Changing a nanobody against a carboxymuconolactone decarboxylase family protein

The target, a carboxymuconolactone decarboxylase family protein from Glutamicibacter arilaitensis: MSDRTAELINLRVSQINGCAYCLDLHARKALGASETLQRITLLRAWDECGGLFTEEECAALAIAEAATDLPNPEERIAAVASARLVLSDEQVAAIQWIAIAMNAFNRISILLRHPVKERELS

The starting binder, a nanobody (VHH): EVQLVESGGGLVQPGGSLRLSCVGSGRDTFSSAAGWYRQAPGQEPEFLARIRSDDSTHYADSVKGRFTISRDLAKSTVYLQMDYLKPEDTAVYYCNAYLRSTHRAAWGQGTQVTVSS

The predicted pose of the binder on its target:
Amino acid sequence: MSDRTAELINLRVSQINGCAYCLDLHARKALGASETLQRITLLRAWDECGGLFTEEECAALAIAEAATDLPNPEERIAAVASARLVLSDEQVAAIQWIAIAMNAFNRISILLRHPVKERELS
Amino acid sequence: EVQLVESGGGLVQPGGSLRLSCVGSGRDTFSSAAGWYRQAPGQEPEFLARIRSDDSTHYADSVKGRFTISRDLAKSTVYLQMDYLKPEDTAVYYCNAYLRSTHRAAWGQGTQVTVSS
């Protein structure tokens, strides 16, 4: 899985959980992995963005949201089953583990009140 | 609402061939991933074949070399060519498609394939 896709997952999970430290860190990592400001800014509304996100990226984001929000079983099952039409089983497993790990890091940073450093404009 | 309709099923002798068709109601129905599954009564659905937006294909080991998935975007149709059919291929065959508009799969109602003497 590409670094760019992993950072989309990290950012989306961090948006849902409201982790300021993780948002700051992973936005910078995403830009370093060839992400654009437009895609980062619109990420929270990815399902309205047409072709701005690829079918594989949309499927990855749907899995990440399901893993984070834990919606009812029907919605969780549908998200994963639909993703398997465009993603391999290995990709689905990797996305699930990245999302689970980011949820854990979000909780650690939030509970410890990890500070965000103000940065100089580049 | 996007609808998928399978056709081309029927009775065939062992060693025979069938070509299944799956027609989608929308112009972009098959512009993303599409696939074929089958299900015998009391069994879980079995993945058979998938074609992705870049035309790459993937097949289950049980049908590799015997089945071929293809599509015709102008006709909004996905095909499954089934050769060297065996009695264990008897099942209801379903197509599906990943819909970019909903990020969910759409499924057809199925077509019966029966392989017997």

The site consists of helical target residues, including Glu55, Cys58 and a stretch from Ala78 to Val86, bordered by loop residues such as Trp46, Asp47 and Phe53. All structures and binding effects here come from computation, not measurement. Residues are numbered sequentially along each chain, not by an antibody scheme.

At the start, the binder's Ala33, Arg50, Asn96, Tyr98 and Ala105 gather around the target's Leu85. The binder's Ser32, Ser53 and Arg100 make polar contacts with the target's Glu55. In CDR3, His103 rests against the target's Trp46, Asp47 and Cys58, and Arg104 against its Ala78 and Ala79. Each step makes one or more changes to the binder and is compared with the baseline, the best design so far.

Step 1. Q: The claim is that Tyr98→Phe gives a better predicted binder than the baseline. Agree or disagree? A: Disagree; it is predicted to bind worse. Tyr98, in CDR3, lies against the target's Ser82, Leu85 and Val86. Phenylalanine keeps the ring and drops only the hydroxyl, yet the variant cannot be placed reliably on the target. The hydroxyl may matter, though no hydrogen bond from it is seen that would explain why. The starting design remains the baseline.

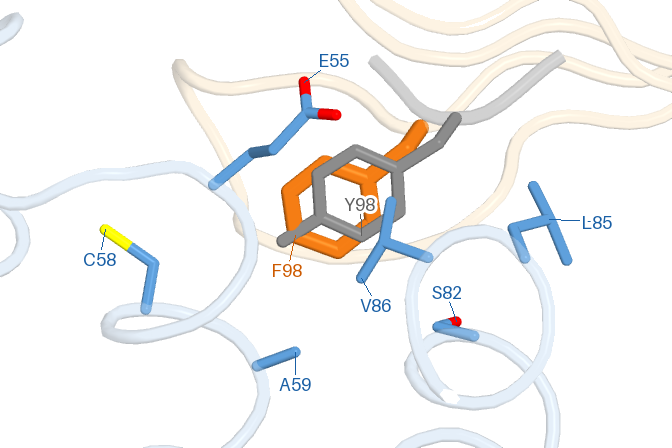
Tyr98→Phe near the target's Ser82, Leu85 and Val86, with the old side chain in gray, the new one in orange and target residues in blue. These views use one predicted model apiece and draw its polar contacts as dashes; the text goes by what most predictions agree on, which may be fewer bonds.

Step 2. Q: Does Ser32→Gly/Tyr98→Phe impair predicted binding? A: Yes, modelled binding is impaired. Ser32, in CDR1, hydrogen bonds to the target's Glu55, and glycine has no side chain to do so. Again there is no trustworthy pose. Since Phe98 already fares worse alone, this shows only that Gly32 does not rescue it. Neither change is kept.

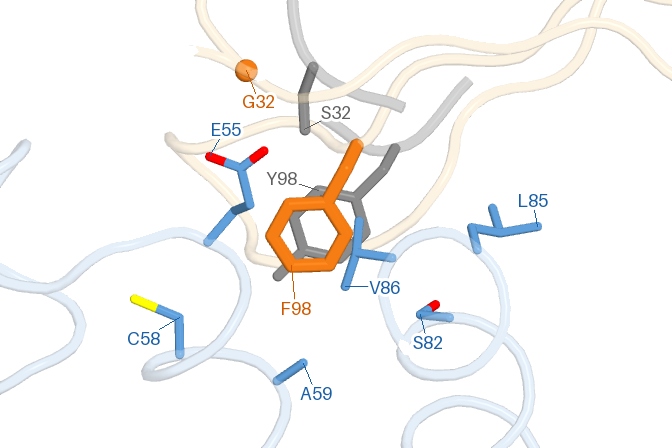
Ser32→Gly/Tyr98→Phe, with the target's Glu55, Ser82, Leu85 and Val86.

Step 3. Q: Is Tyr98→Phe/Arg104→Asp expected to hold the target more firmly than the baseline does? A: No, much less firmly in the prediction. Arg104 lies against the target's Ala78 and Ala79, where its long aliphatic stem could cover their methyl groups. Aspartate is short and negatively charged, a poor match for such a surface. The drop exceeds that of Phe98 alone, suggesting an added cost from Asp104, but the pose is too uncertain to show how. Both changes are dropped.

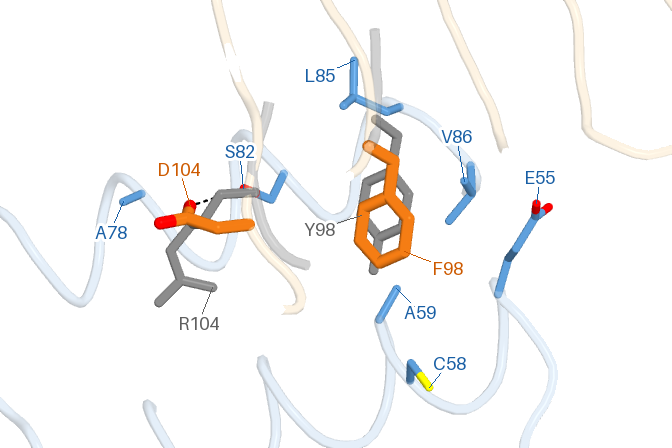
Tyr98→Phe/Arg104→Asp, with the target's Ala78, Ser82, Leu85 and Val86.

Step 4. Q: The Asn96→Pro variant is a better predicted binder than the baseline. Agree or disagree? A: Agree, it is predicted to bind far better. Both residues sit at the base of CDR3 against the target's Leu85, and the new contacts arise in the binder's framework. Tyr37 now meets the target's Ala81 and hydrogen bonds to its backbone, while Phe47 settles against the target's Arg84. The binder's Ser53 loses its hydrogen bond to Glu55. Proline is nonpolar and restricts the backbone, so it plausibly suits the leucine and helps seat the framework against the helix. This variant becomes the baseline.

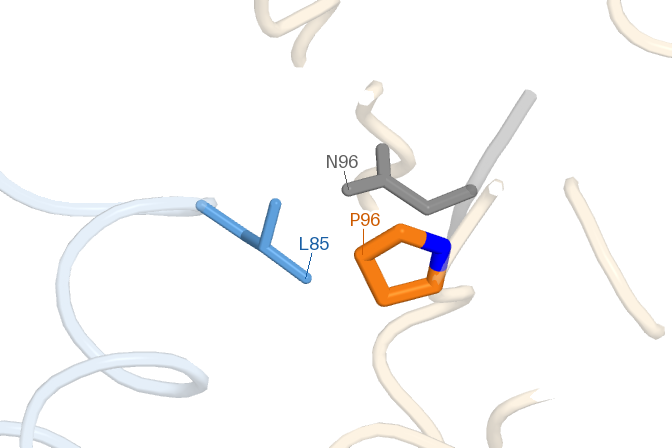
Asn96→Pro beside the target's Leu85.

Step 5. Q: Does Ser32→His/Tyr98→Gln impair predicted binding? A: Yes, it is computed to be greatly impaired. His32 gives up serine's hydrogen bond and only grazes the target's Gly50, Phe53 and Glu55. Gln98 hydrogen bonds to the Glu55 backbone, but leaves the target's Leu85 and Val86, which the tyrosine covered. The binder shifts: its Arg52 gains a salt bridge to Glu55, while its Phe47 and Arg50 lose their hold on the target's Arg84. The new polar contacts apparently do not repay the lost fit, though neither change can be singled out. The baseline stands.

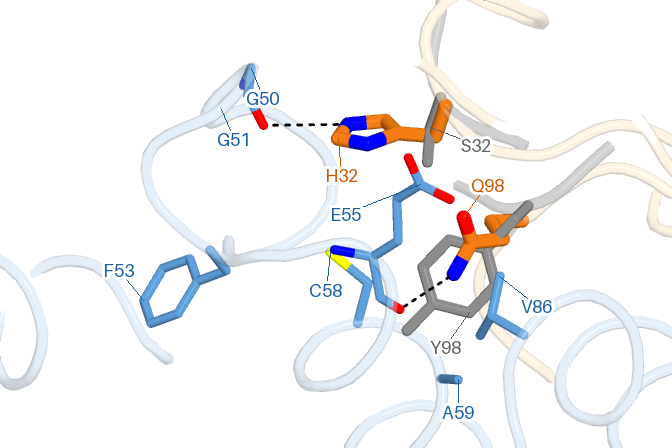
Ser32→His/Tyr98→Gln near the target's Gly50, Phe53, Glu55 and Val86, with the old binder laid onto the new pose.

Step 6. Q: Would Arg52→Lys/Pro96→Asn leave the target bound more firmly, according to the prediction? A: No, far less firmly in the model. In CDR2, Arg52 only skims the target around Glu56 and Leu85 to Ser88, whereas Lys52 forms a salt bridge with Glu56. Asn96 still touches the target's Leu85, but the contacts of the binder's Tyr37 and Phe47 vanish. These arrived with the proline, so its removal is the likely cause, and the effect of lysine alone is unknown. Neither change is kept.

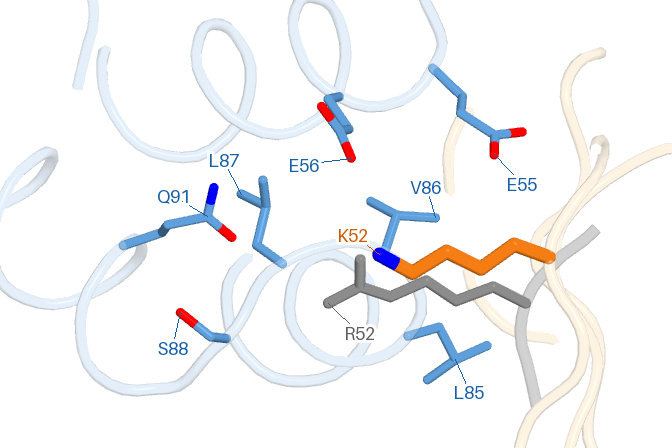
Arg52→Lys, with the target's Glu55, Glu56 and Leu85 to Ser88.

Step 7. Q: Suppose someone claims that Ser32→Arg improves predicted binding. Agree or disagree? A: Disagree; it is predicted to bind far worse. An arginine near the target's Glu55 might promise a salt bridge, but Arg32 merely brushes Glu55 and Cys58, and serine's hydrogen bond is gone. The pose moves, and the binder's Arg100 loses its own salt bridge to Glu55, although Arg52 gains one to the target's Glu56. Position 32 seems to suit a short hydrogen-bond donor better than a long charged chain. Ser32 stays.

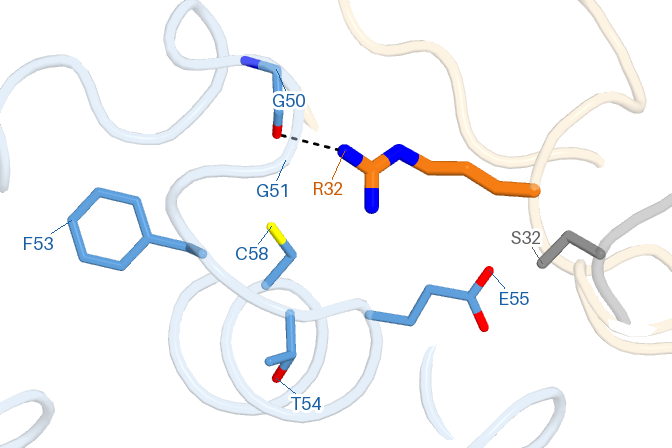
Ser32→Arg, with the target's Phe53, Thr54, Glu55 and Cys58.

Step 8. Q: Does Ser32→Gly/Ala34→Lys impair predicted binding? A: Yes, modelled binding suffers badly. Gly32 cannot keep the hydrogen bond to the target's Glu55. Lys34, also in CDR1, has only the faint contact with the target's Leu85 that alanine had, so it adds a charge with no partner on the target. Either change could be responsible. The binder's Arg52 again pairs with the target's Glu56 without saving the design, and the baseline is unchanged.

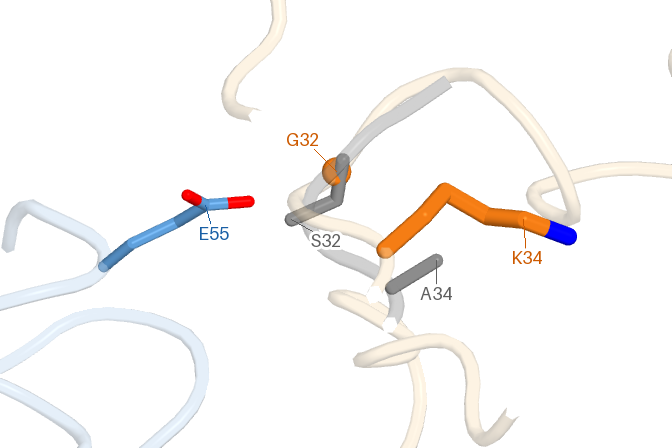
Ser32→Gly/Ala34→Lys, with the target's Glu55.

Step 9. Q: What about Arg50→Ala/Ser53→Asn: is it expected to grip the target more firmly? A: Yes, more firmly in the prediction. Both changes are in CDR2. Ala50 keeps the contact with the target's Leu85 but gives up arginine's hydrogen bonds to the backbone of Arg84 and Leu87. Asn53 lightly touches the target's Glu55, where serine had no lasting contact. The binder's Arg52 now hydrogen bonds to the Leu85 backbone and lies against Val86, despite coming close to the like-charged Arg84. Trimming position 50 may make room for it. Both changes enter the baseline.

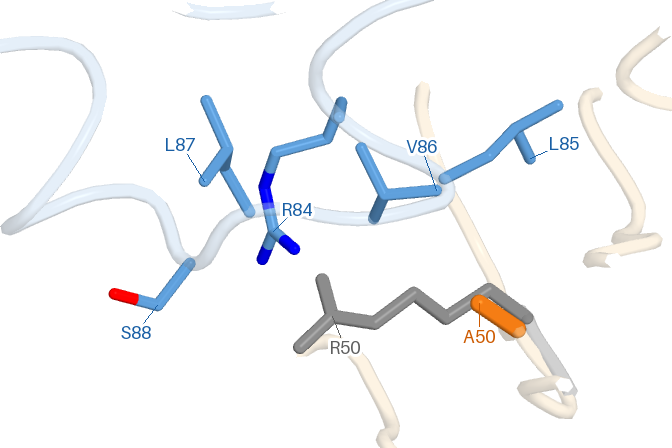
Arg50→Ala, with the target's Arg84 to Ser88.

Step 10. Q: The claim is that Arg100→His makes a better predicted binder. Agree or disagree? A: Disagree; predicted binding is about equal. Arg100, in CDR3, lies along the target's Glu55 and forms a salt bridge with it. The shorter, mostly neutral histidine makes only glancing contact with the target's Gly50, Gly51 and Glu55. The salt bridge thus seems dispensable here, perhaps because water competes for both charges. With nothing gained, Arg100 is retained.

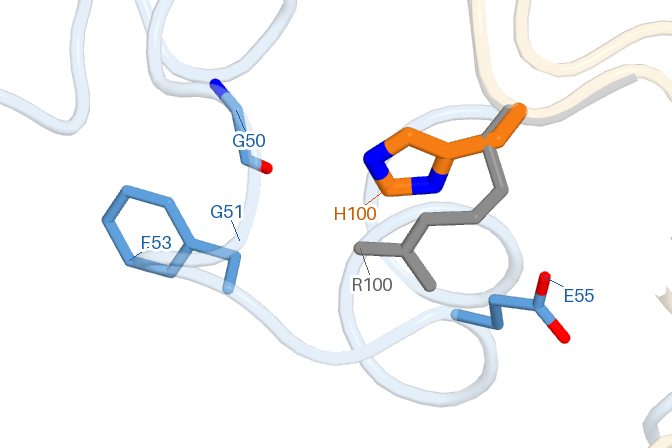
Arg100→His, with the target's Gly50, Gly51, Phe53 and Glu55.

Step 11. Q: Does Ala50→Arg impair predicted binding? A: Yes, computed binding is weaker. Both residues touch the target's Leu85, and arginine regains its hydrogen bonds to the backbone of Arg84 and Leu87. The binder's Arg52, however, loses its bond to the Leu85 backbone and pairs with the target's Glu56. Because Asn53 is still present, this isolates a benefit of alanine at position 50, and shows that added hydrogen bonds need not mean a better design. Ala50 stays.

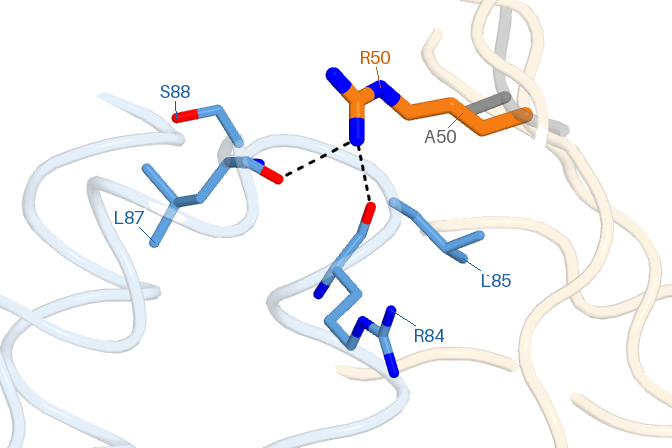
Ala50→Arg, with the target's Arg84, Leu85, Leu87 and Ser88.

Step 12. Q: Is the target predicted to be held more firmly after Arg104→Met? A: No, just about as firmly in the model. In this baseline Arg104 touches the target's Ala79, and methionine covers both Ala78 and Ala79. The positive charge appears unnecessary, and a long, flexible chain seems enough for this nonpolar patch. That also fits the poor showing of the Asp104 variant in step 3. Arg104 is retained.

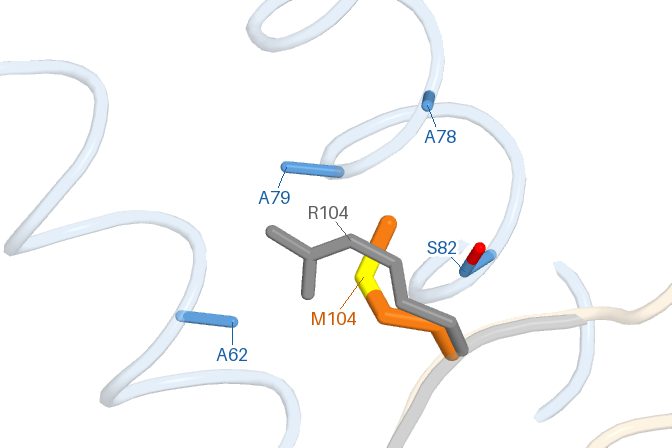
Arg104→Met, with the target's Ala62, Ala78, Ala79 and Ser82.

Step 13. Q: Arg52→Phe/His103→Leu gives a better predicted binder than the baseline. Agree or disagree? A: Disagree; it is predicted to bind far worse. Phenylalanine would remove the like-charge approach to the target's Arg84, but its side chain cannot replace Arg52's hydrogen bond to the Leu85 backbone. Leucine takes away the polar ring that His103 sets against the target's Trp46, Asp47 and Cys58. No dependable pose emerges, so the loss cannot be traced to either change. Both are dropped.

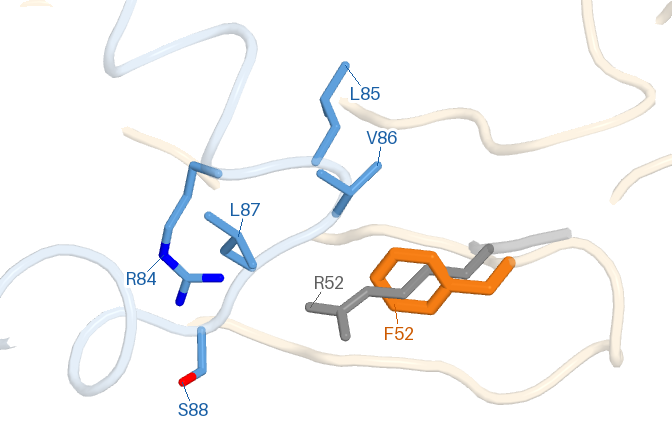
Arg52→Phe near the target's Arg84 to Ser88, with the variant laid onto the earlier design's pose.

Step 14. Q: Does Pro96→Asn/Arg100→His impair predicted binding? A: Yes, modelled binding is severely impaired. His100 rests on the target's Gly50 in place of the salt bridge to Glu55, and Asn96 still touches Leu85. Elsewhere in CDR3, Tyr98 loses the target's Ser82 and Arg104 loses its Ala79. His100 alone makes little difference in step 10, so the evidence points to the missing proline, which may help position the rest of the loop. The baseline holds.

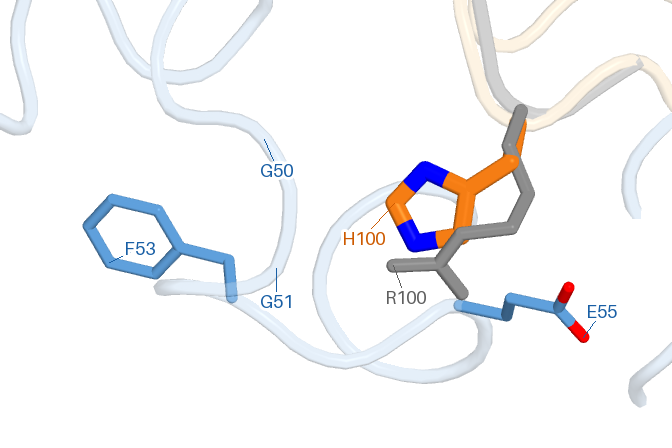
Arg100→His, with the target's Gly50, Gly51, Phe53 and Glu55.

Step 15. Q: Would Ala50→Tyr be expected to bind the target more firmly? A: No, far less firmly in the prediction. Tyrosine touches the target's Leu85 just as alanine does, and finds no new partner. The binder's Arg52 is no longer close to the target's Arg84, and Tyr98 loses contact with Ser82. Since arginine also fares worse than alanine here, bulk at position 50 probably disturbs the fit around it. Ala50 stays.

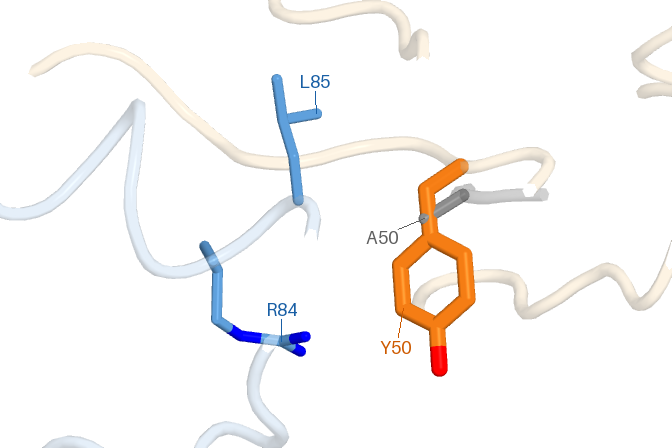
Ala50→Tyr beside the target's Arg84 and Leu85.

Step 16. Q: The Ala34→Met variant is said to be a better predicted binder. Agree or disagree? A: Disagree; the two are computed to be about equal. Either residue makes only marginal contact with the target's Leu85. A larger nonpolar side chain is tolerated, so if Lys34 contributes to the loss in step 8, its charge is a likelier reason than its size. Ala34 is retained.

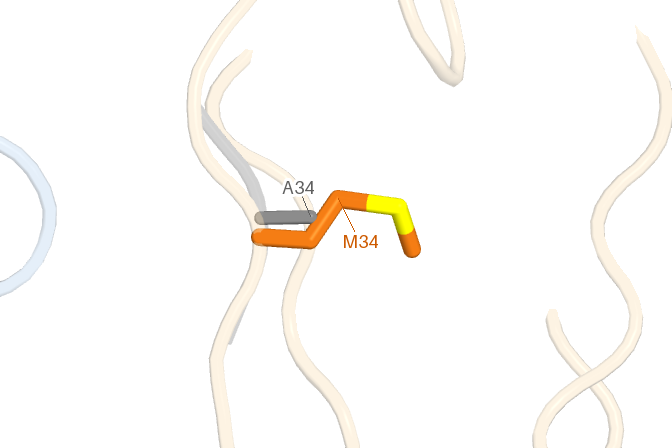
Ala34→Met, with no target residue near enough to be drawn.

Step 17. Q: Does Thr102→Ser impair predicted binding? A: No; modelled binding is left essentially intact. This CDR3 position makes no persistent contact with the target as threonine or as serine. Removing a methyl group while keeping the hydroxyl therefore has little to act on at the interface. Thr102 is retained.

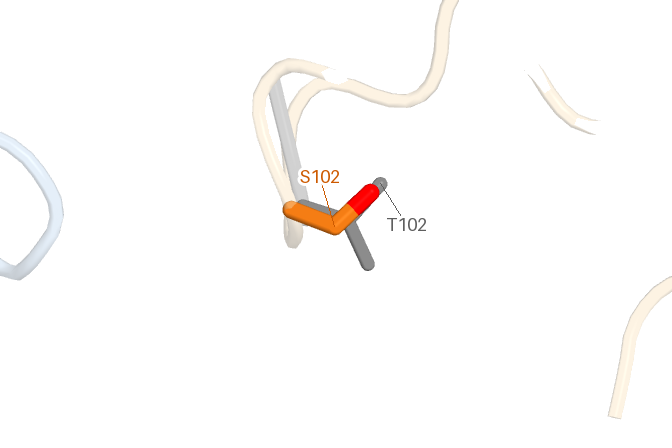
Thr102→Ser, with no target residue in drawing range.

Step 18. Q: Is Pro96→Asn/Tyr98→Phe predicted to leave the target bound more firmly? A: No, much less firmly in the model. Asn96 keeps the contact with the target's Leu85. Tyr98 spans the target's Glu55, Ser82 and Val86, but Phe98 keeps only Glu55, and the binder's Arg104 again loses the target's Ala79. Each change looks unfavorable in earlier steps, so both may contribute. Neither is kept.

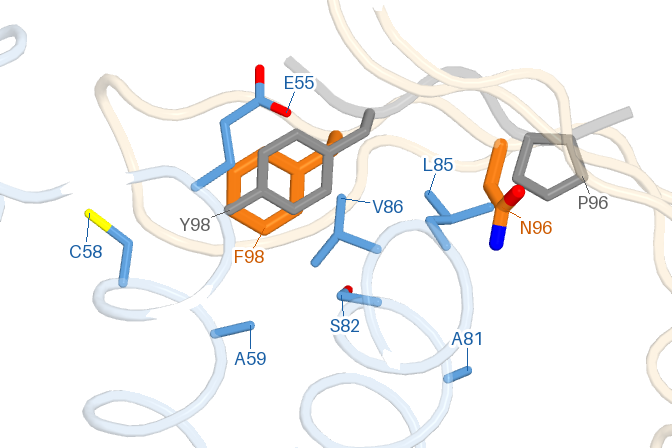
Pro96→Asn/Tyr98→Phe, with the target's Glu55, Ala81, Ser82, Leu85 and Val86.

The best design overall comes from step 9 and carries Arg50→Ala/Ser53→Asn/Asn96→Pro. It is predicted to bind far better than the starting design, and its modelled interface is moderately confident.

Its sequence is: EVQLVESGGGLVQPGGSLRLSCVGSGRDTFSSAAGWYRQAPGQEPEFLAAIRNDDSTHYADSVKGRFTISRDLAKSTVYLQMDYLKPEDTAVYYCPAYLRSTHRAAWGQGTQVTVSS

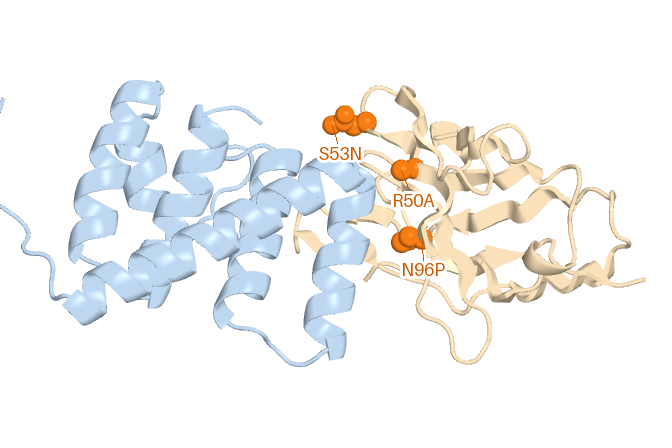
The whole final complex, with the target in pale blue, the binder in pale orange and the side chains that differ from the start as orange spheres.

The predictions favor a binder that fits closely along the target's helix from Ala81 to Val86, with compact nonpolar residues around Leu85. Proline at binder position 96 has the strongest support, and alanine is the best residue tried at 50. The framework's Tyr37, Phe47 and Trp107 meet the target's Ala81 and Arg84, while tyrosine is preferred at 98, against Glu55, Ser82 and Val86. At 32, the predictions favor a small serine that hydrogen bonds to Glu55. Arg52 and His103 are worth keeping, although neither is changed alone, and the value of Asn53 is unresolved.

There is predicted latitude for histidine at 100, methionine at 34 or 104, and serine at 102. The predictions argue against bulky residues at 32 or 50, against losing Pro96 or Tyr98 and, less certainly, against aspartate at 104 or lysine at 34. They also discourage trading a close fit for a salt bridge, since every variant that gains one from position 52 is predicted to bind worse.